# A nanobody against a peptidase inhibitor I78 family protein from Rhodobacterales

Target sequence: MPDTPELCAAEEYQHYIGQPLARLDISTLPEPYRIIAPGMAVTLDHRPERLNISHDAQGIIRRITCG

Starting nanobody, numbered sequentially like the target: QVQLVESGGGLVQTGGSLRLSCAASGRTDTISIMGWFRQAPGKEREFVSSIILILNKEFYANSVKGRFTISRDNAKNTVYLQMNSLKAEDTAVYYCAADDFVTSRFYDPEEYDYWGQGTQVTVSS

This is the structural model for those sequences.
Amino acid sequence: MPDTPELCAAEEYQHYIGQPLARLDISTLPEPYRIIAPGMAVTLDHRPERLNISHDAQGIIRRITCG
Amino acid sequence: QVQLVESGGGLVQTGGSLRLSCAASGRTDTISIMGWFRQAPGKEREFVSSIILILNKEFYANSVKGRFTISRDNAKNTVYLQMNSLKAEDTAVYYCAADDFVTSRFYDPEEYDYWGQGTQVTVSS
Repeated sequence: MPDTPELCAAEEYQHYIGQPLARLDISTLPEPYRIIAPGMAVTLDHRPERLNISHDAQGIIRRITCG
Repeated sequence: QVQLVESGGGLVQTGGSLRLSCAASGRTDTISIMGWFRQAPGKEREFVSSIILILNKEFYANSVKGRFTISRDNAKNTVYLQMNSLKAEDTAVYYCAADDFVTSRFYDPEEYDYWGQGTQVTVSS
């Protein structure tokens, strides 16, 4: 049962949605993580422990997920 | 789809300076990170420096901190590596690398999809 999306702690970061990416100190993020530019397709290599941070063209965080 | 072209390599004396350039062309709108790796004869390719473009956040290998500076031209997909206080151990082929994703393993060459052909830097005494 321990393979839920919460393994990457994405729920702890949801309050960053709508904020500039620069407000997030990426040096403090749990690893592994990746930062995803707008228009990028997610890869097929789902990793439930990996934190994904998606931003728009203005650098505003729009989605934070595990995968 | 993305081409990286390095320039600026050459022969320089110990203590000297050199500036490398890397120009990206093609489908560059999704490139999120650009950086520099180097490979000396008989050694593995190693991380030198990188920059996250949307943040202008710079990273450096410990061996080059304080001596090398990565920068970018905001109007172009071009990054630079200013190398000061060069040492014999800096002799290597320097490669520009880029990727569509910024990952927590940005120091790992396997995390980069796009590579230039390399430019030789030789530091002599």

All structures and binding outcomes here are computed predictions, not measurements.

## Round 1: S32E and D100Y

In the starting nanobody, our first template, Ser32 of CDR1 grazes target Ala37, and Asp100 of CDR3 rests against target Met40. Taken together, S32E and D100Y appear to favor predicted binding, and the double mutant becomes the template.

Glu32 packs against target Ala37 and His55 and hydrogen-bonds to the histidine, which serine is probably too short to reach. Tyr100 keeps the Met40 contact and adds a backbone hydrogen bond to Ala37. Binder Phe101 and Val102 lose packing on target Met40 and Ile35, respectively. Either mutation could account for the gain.

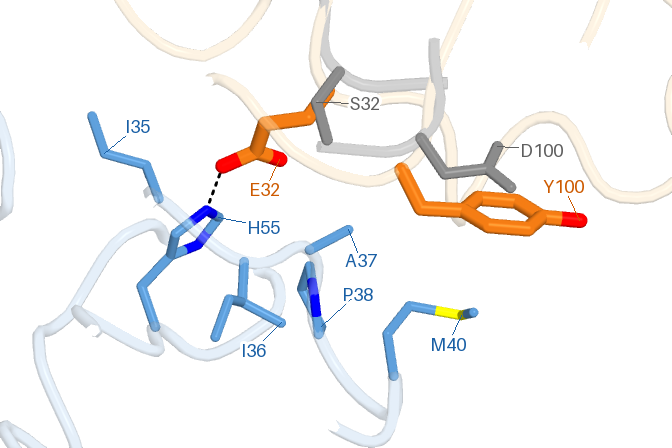
S32E and D100Y near target Ala37, Met40 and His55, with old side chains gray, new ones orange and target residues blue. Here and below, any dashes link polar atoms that lie close in one sampled model; only those that persist from model to model count as bonds in the text.

## Round 2: L55I and S104V

Binder Leu55, in CDR2, touches target Leu21 and Ala22. Binder Ser104, in CDR3, lies against target Glu31 and Tyr33 and hydrogen-bonds to the Tyr33 backbone through both its main chain and its side chain. Introducing L55I and S104V sharply decreases predicted affinity, so the template stays.

No reliable bound structure emerges. Valine lacks serine's hydroxyl, a plausible cause, although isoleucine may also fit poorly.

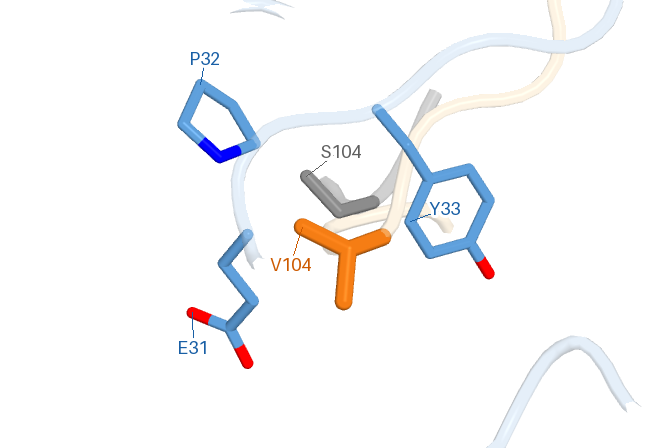
S104V beside target Glu31, Pro32 and Tyr33.

## Round 3: Y100L

Binder Tyr100 contacts target Met40 and makes the backbone bond to Ala37. With Y100L, predicted binding worsens, and tyrosine is retained.

Leu100 still touches Met40, and binder Val102 regains target Ile35, but the Ala37 bond disappears. The side chain may influence how this loop's backbone meets the target.

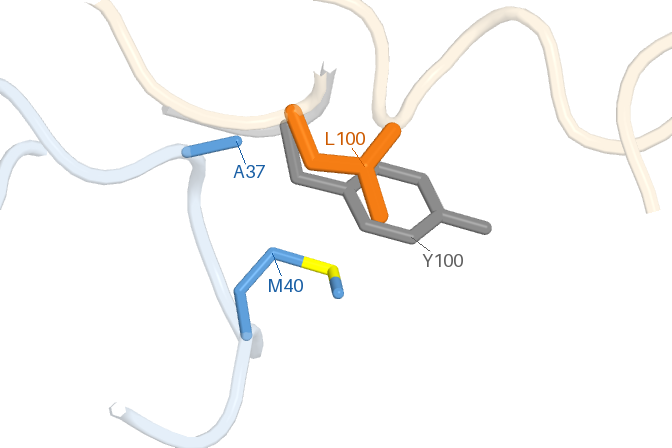
Y100L beside target Ala37 and Met40.

## Round 4: L55F and S104R

Binder Leu55, on target Leu21 and Ala22, and Ser104, bonded to target Tyr33, now both grow larger. With L55F and S104R, the nanobody likely ranks far below the template as a binder, and both are dropped.

The model finds no convincing placement. Arginine might seem a good partner for target Glu31, but either new side chain could crowd its site.

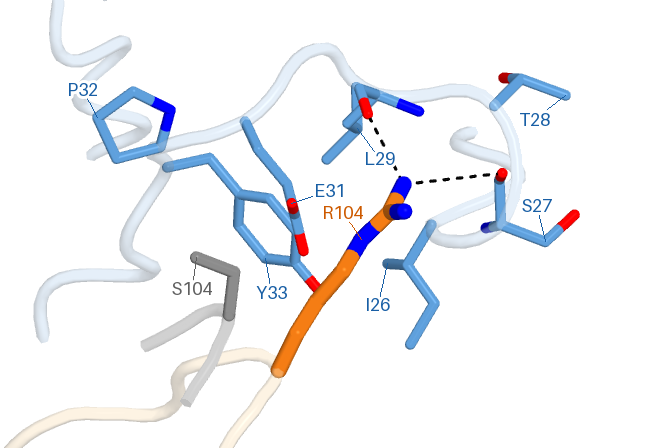
S104R near target Ile26, Glu31, Pro32 and Tyr33.

## Round 5: E32M

Binder Glu32 touches target Ala37 and hydrogen-bonds to target His55. Taken on its own, E32M appears to strongly disfavor predicted binding, so glutamate remains.

The bound arrangement becomes uncertain. Methionine has similar reach but no carboxylate, suggesting that this site needs a polar partner for the histidine.

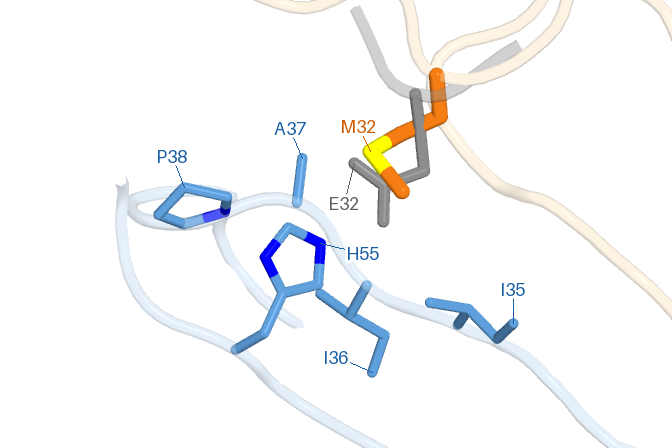
E32M near target Ile35, Ala37 and His55.

## Round 6: Y100F

Y100F removes the hydroxyl from binder Tyr100, which contacts target Ala37 and Met40. Introducing it leaves predicted affinity essentially unchanged, and the template stands.

Phe100 preserves both the backbone bond and the packing, so the hydroxyl seems dispensable.

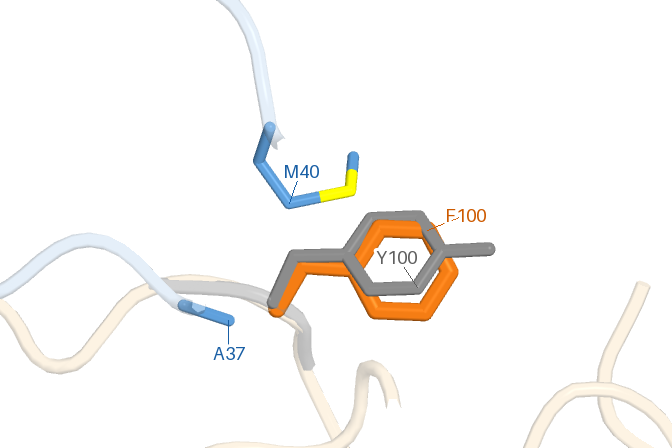
Y100F beside target Ala37 and Met40.

## Round 7: F59Q and S104L

Binder Phe59, in CDR2, only brushes target Ile26, whereas Ser104 is bonded to target Tyr33. Under F59Q and S104L, predicted binding worsens greatly, and neither is kept.

There is no dependable complex to inspect. Loss of the serine hydroxyl is again a suspect, though glutamine may contribute.

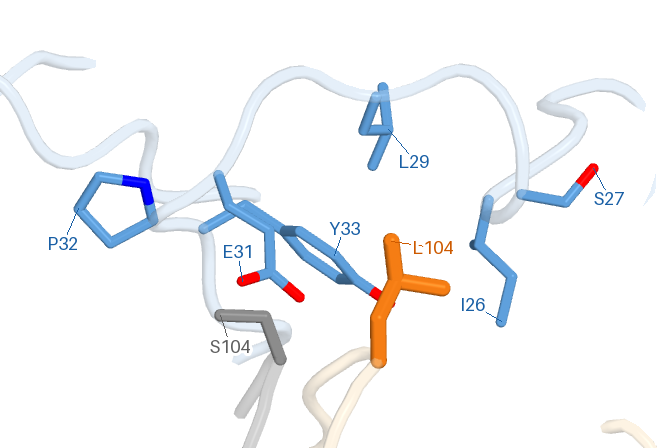
S104L near target Ile26, Glu31, Pro32 and Tyr33.

## Round 8: F59L

Here binder Phe59, with its marginal contact to target Ile26, changes alone. With F59L, the nanobody likely ranks alongside the template as a binder, and phenylalanine stays.

Leu59 makes no consistent target contact, implying that the ring adds little to the interface.

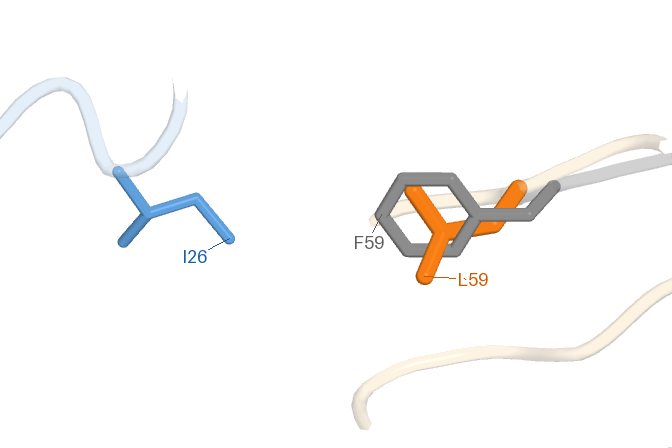
F59L near target Ile26.

## Round 9: T30S

Binder Thr30, in CDR1, leans on target Met40. Taken on its own, T30S appears neutral for predicted binding and is not adopted.

Ser30 still reaches Met40, and binder Val102 picks up target Ile35. Threonine's methyl group seems unnecessary.

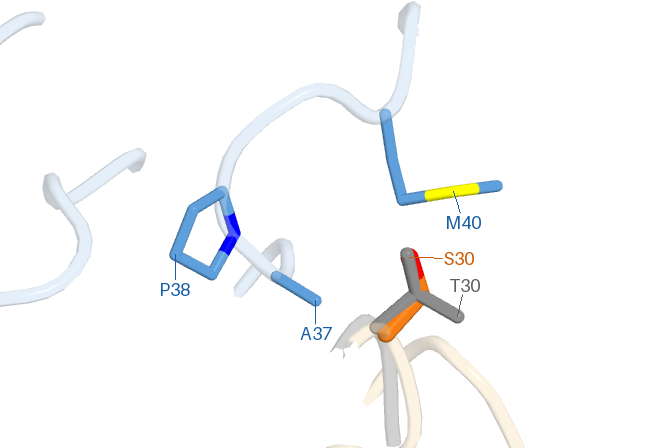
T30S near target Ala37, Pro38 and Met40.

## Round 10: V102A

Binder Val102, in CDR3, shares a backbone hydrogen bond with Ile35 in a target strand. Introducing V102A increases predicted affinity, and this variant becomes the template.

Ala102 keeps that bond, while binder Lys57 loses its packing on target Ile26. The contacts do not explain the gain, though removing a branch next to the backbone might let the loop settle more easily.

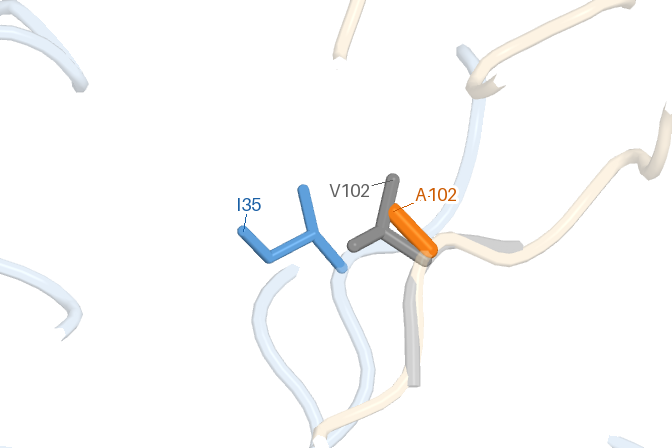
V102A beside target Ile35.

## Round 11: T30Q and E32Q

In the new template, binder Thr30 touches target Met40, while Glu32 touches target Ile35 and Ala37 and bonds to His55. With T30Q and E32Q, predicted binding worsens greatly, and both are discarded.

Gln30 keeps Met40 and adds a hydrogen bond to the target's Pro38 backbone. Gln32 keeps Ile35 and the His55 bond but leaves Ala37, and binder Ile54 gains target Leu21. Binder Tyr100, however, loses its backbone bond to Ala37. The new contacts may come at the cost of displacing CDR3.

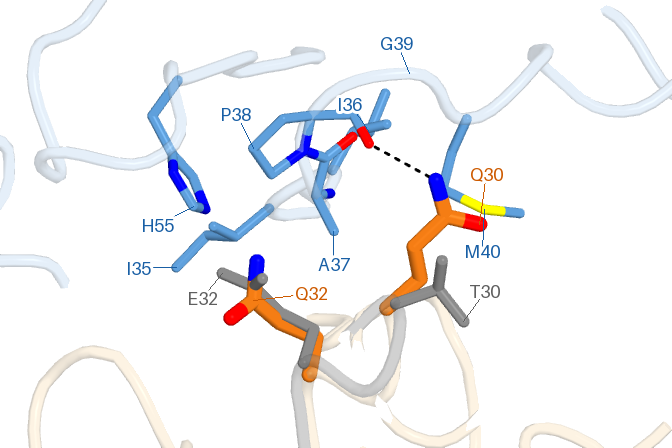
T30Q and E32Q near target Ile35, Ala37, Pro38, Met40 and His55.

## Round 12: E32Q and F101Y

Binder Glu32 bonds to target His55, and Phe101 in CDR3 lies against target Arg34, Ile36 and Thr43. With E32Q and F101Y, the nanobody likely ranks below the template as a binder, so neither carries forward.

Gln32 retains the His55 bond. Tyr101 keeps its packing and adds a hydrogen bond to the target's Ala41 backbone, and binder Ile54 again meets target Leu21. These contacts do not explain the decline. Both E32Q variants fare worse, hinting that the negative charge matters, but neither isolates it.

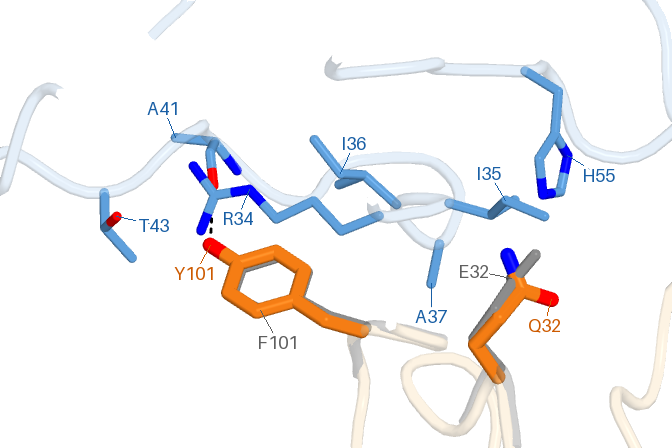
E32Q and F101Y near target Arg34, Ile36, Ala41, Thr43 and His55.

## Round 13: L55F and K57R

Binder Leu55 now sits against Leu21, Ala22 and Ile26, a hydrophobic patch on the target's helices, while binder Lys57 skims Ile26. Taken together, L55F and K57R appear to strongly disfavor predicted binding, and the template is unchanged.

Both new residues pack against Ile26, and Phe55 keeps Leu21 but loses Ala22. The rigid ring may fit the patch less well than leucine, although arginine could share responsibility.

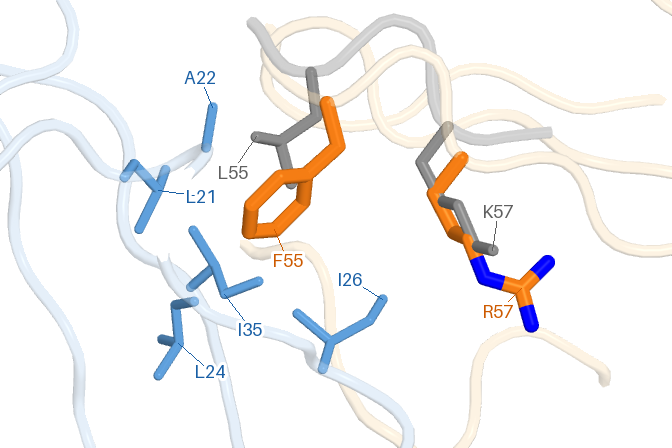
L55F and K57R near target Leu21, Ala22 and Ile26.

## Round 14: E32I and S104Y

Binder Glu32 and Ser104 make side-chain hydrogen bonds to target His55 and the target's Tyr33 backbone, respectively. Introducing E32I and S104Y sharply decreases predicted affinity, and both are set aside.

Ile32 packs against target Ile35, Ile36 and Ala37 but loses His55. Tyr104 covers target Glu31, Pro32 and Tyr33 without either Tyr33 bond, and binder Phe101 leaves target Thr43. Added packing apparently cannot replace the polar contacts.

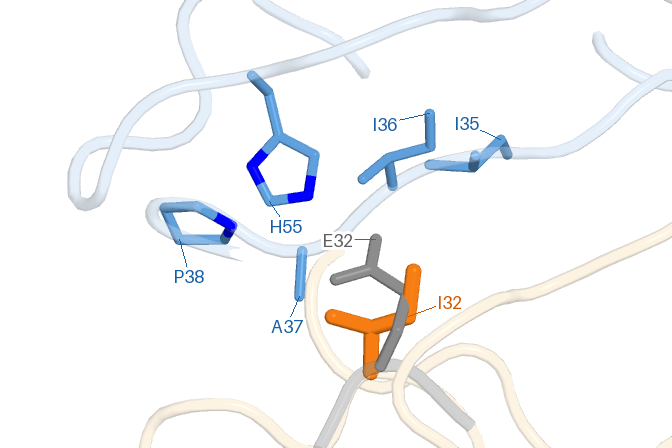
E32I near target Ile35, Ile36, Ala37 and His55.

## Round 15: S104Y

Binder Ser104, doubly bonded to target Tyr33, now changes alone. With S104Y, predicted binding worsens, so serine stays.

Tyr104 adds target Pro32 and keeps the main-chain bond, but the side-chain bond is lost, probably because its hydroxyl lies too far out. The steeper fall in round 14 suggests that E32I carries its own cost.

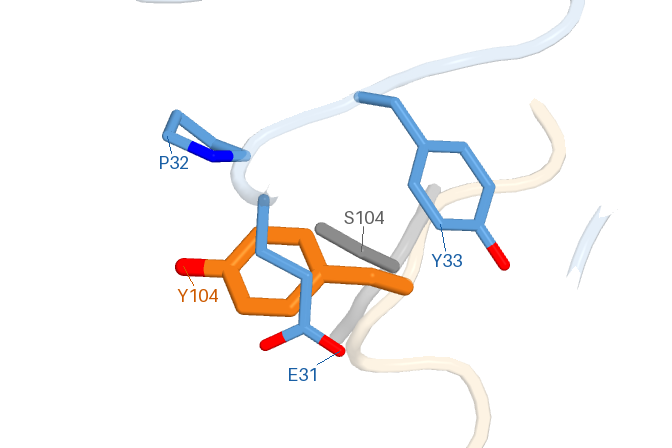
S104Y beside target Glu31, Pro32 and Tyr33.

## Round 16: Y100R

Binder Tyr100 still contacts target Met40 and bonds to Ala37. With Y100R, the nanobody likely ranks alongside the template as a binder, and tyrosine is kept.

Arg100 preserves both interactions, so an aromatic ring seems optional. Its long stem can presumably lie against methionine instead.

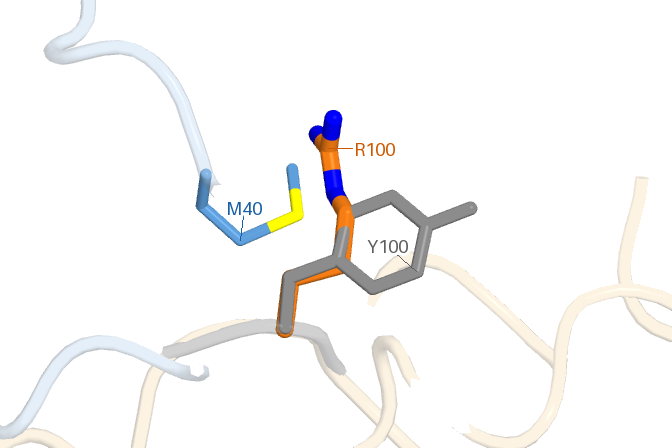
Y100R beside target Met40.

## Round 17: Y100F

Binder Tyr100, against target Ala37 and Met40, becomes phenylalanine again, now alongside Ala102. Taken on its own, Y100F appears neutral for predicted binding, and the template stands.

Both contacts persist, as in round 6, again suggesting that the hydroxyl contributes little.

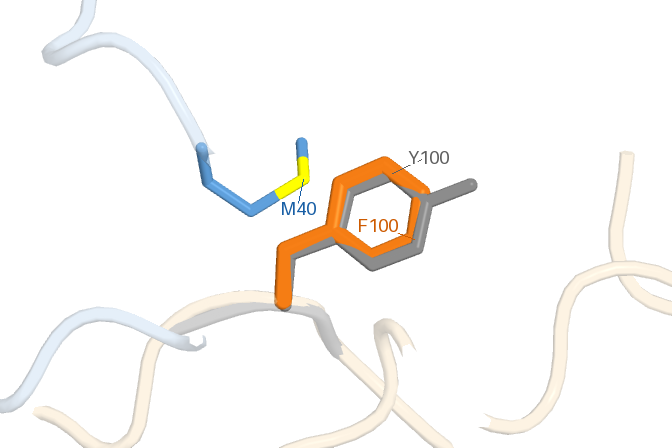
Y100F beside target Met40.

## Round 18: Y100F and F101R

Binder Tyr100 touches target Ala37 and Met40, and neighboring Phe101 touches target Arg34, Ile36 and Thr43. Introducing Y100F and F101R leaves predicted affinity about the same, and neither is adopted.

Arg101 gives up that packing and brings a positive charge near Arg34, which would ordinarily be unfavorable. Phe100 keeps its contacts and extends to Ile36, perhaps compensating, but the contacts do not fully explain the tolerance.

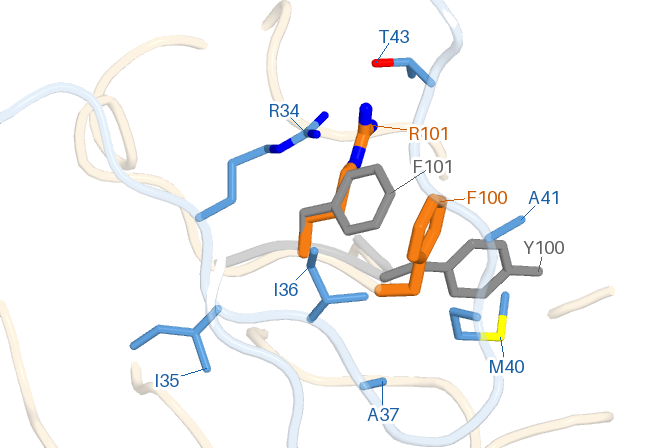
Y100F and F101R near target Arg34, Ile36, Met40 and Thr43.

## Round 19: I52L and A102M

Binder Ile52, in CDR2, lightly touches target Ile26 and Ile35, and Ala102 makes the backbone bond to Ile35. Under I52L and A102M, predicted binding holds, and the template remains.

Leu52 grazes only Ile26. Met102 keeps the backbone bond and packs against both isoleucines, while binder Lys57 gains Ile26 and binder Leu55 loses it. A longer side chain seems to fit at position 102, with no net benefit in this pairing.

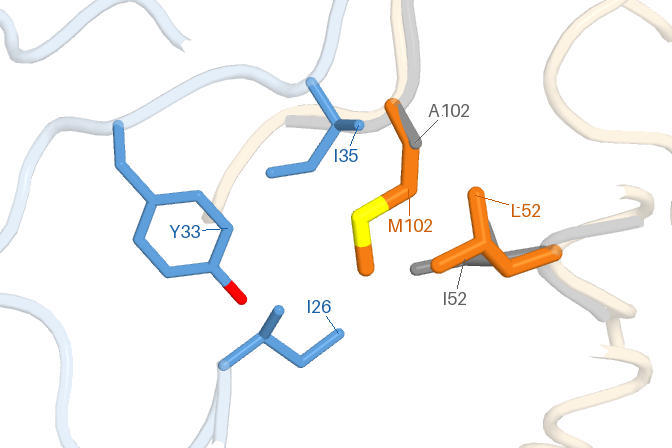
I52L and A102M near target Ile26, Tyr33 and Ile35.

## The final design

The best design carries S32E, D100Y and V102A. It is predicted to bind far better than the starting nanobody, with a confidently modelled interface.

Final sequence: QVQLVESGGGLVQTGGSLRLSCAASGRTDTIEIMGWFRQAPGKEREFVSSIILILNKEFYANSVKGRFTISRDNAKNTVYLQMNSLKAEDTAVYYCAADYFATSRFYDPEEYDYWGQGTQVTVSS

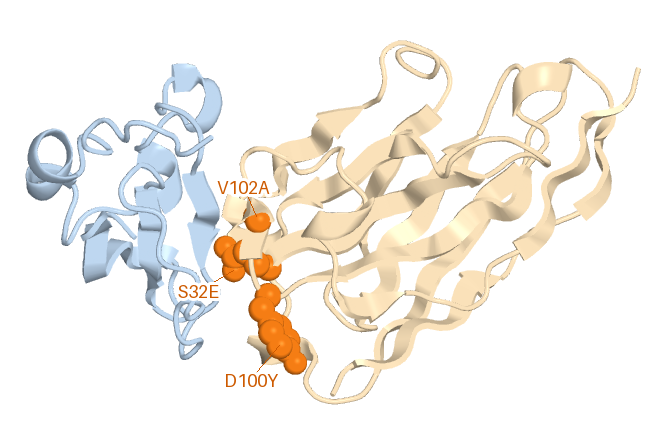
The final complex, with the target pale blue, the binder pale orange and side chains that differ from the start as orange spheres.

## What this target wants from a binder

The predictions favor a CDR3 whose backbone pairs with the target's, linking binder positions 100, 102 and 104 to target Ala37, Ile35 and Tyr33. At position 100, tyrosine, phenylalanine and arginine preserve that pairing, whereas leucine does not. Alanine is preferred to valine at 102, and the small hydroxyl-bearing serine is favored at 104. Binder Phe101 and Thr103 rest against target Arg34, although the ring at 101 appears replaceable.

In CDR1, the predictions favor glutamate at 32, facing target His55, and threonine or serine at 30, against target Met40. In CDR2, Ile54 touches target His55 and Gly59, and Leu55 covers the target's helical patch. That leucine is worth keeping, although it is never changed alone. Binder position 59 seems peripheral.

The changes to avoid, by these predictions, are nonpolar residues at binder position 32, bulky or nonpolar ones at 104, and new contacts gained at the expense of the backbone pairing.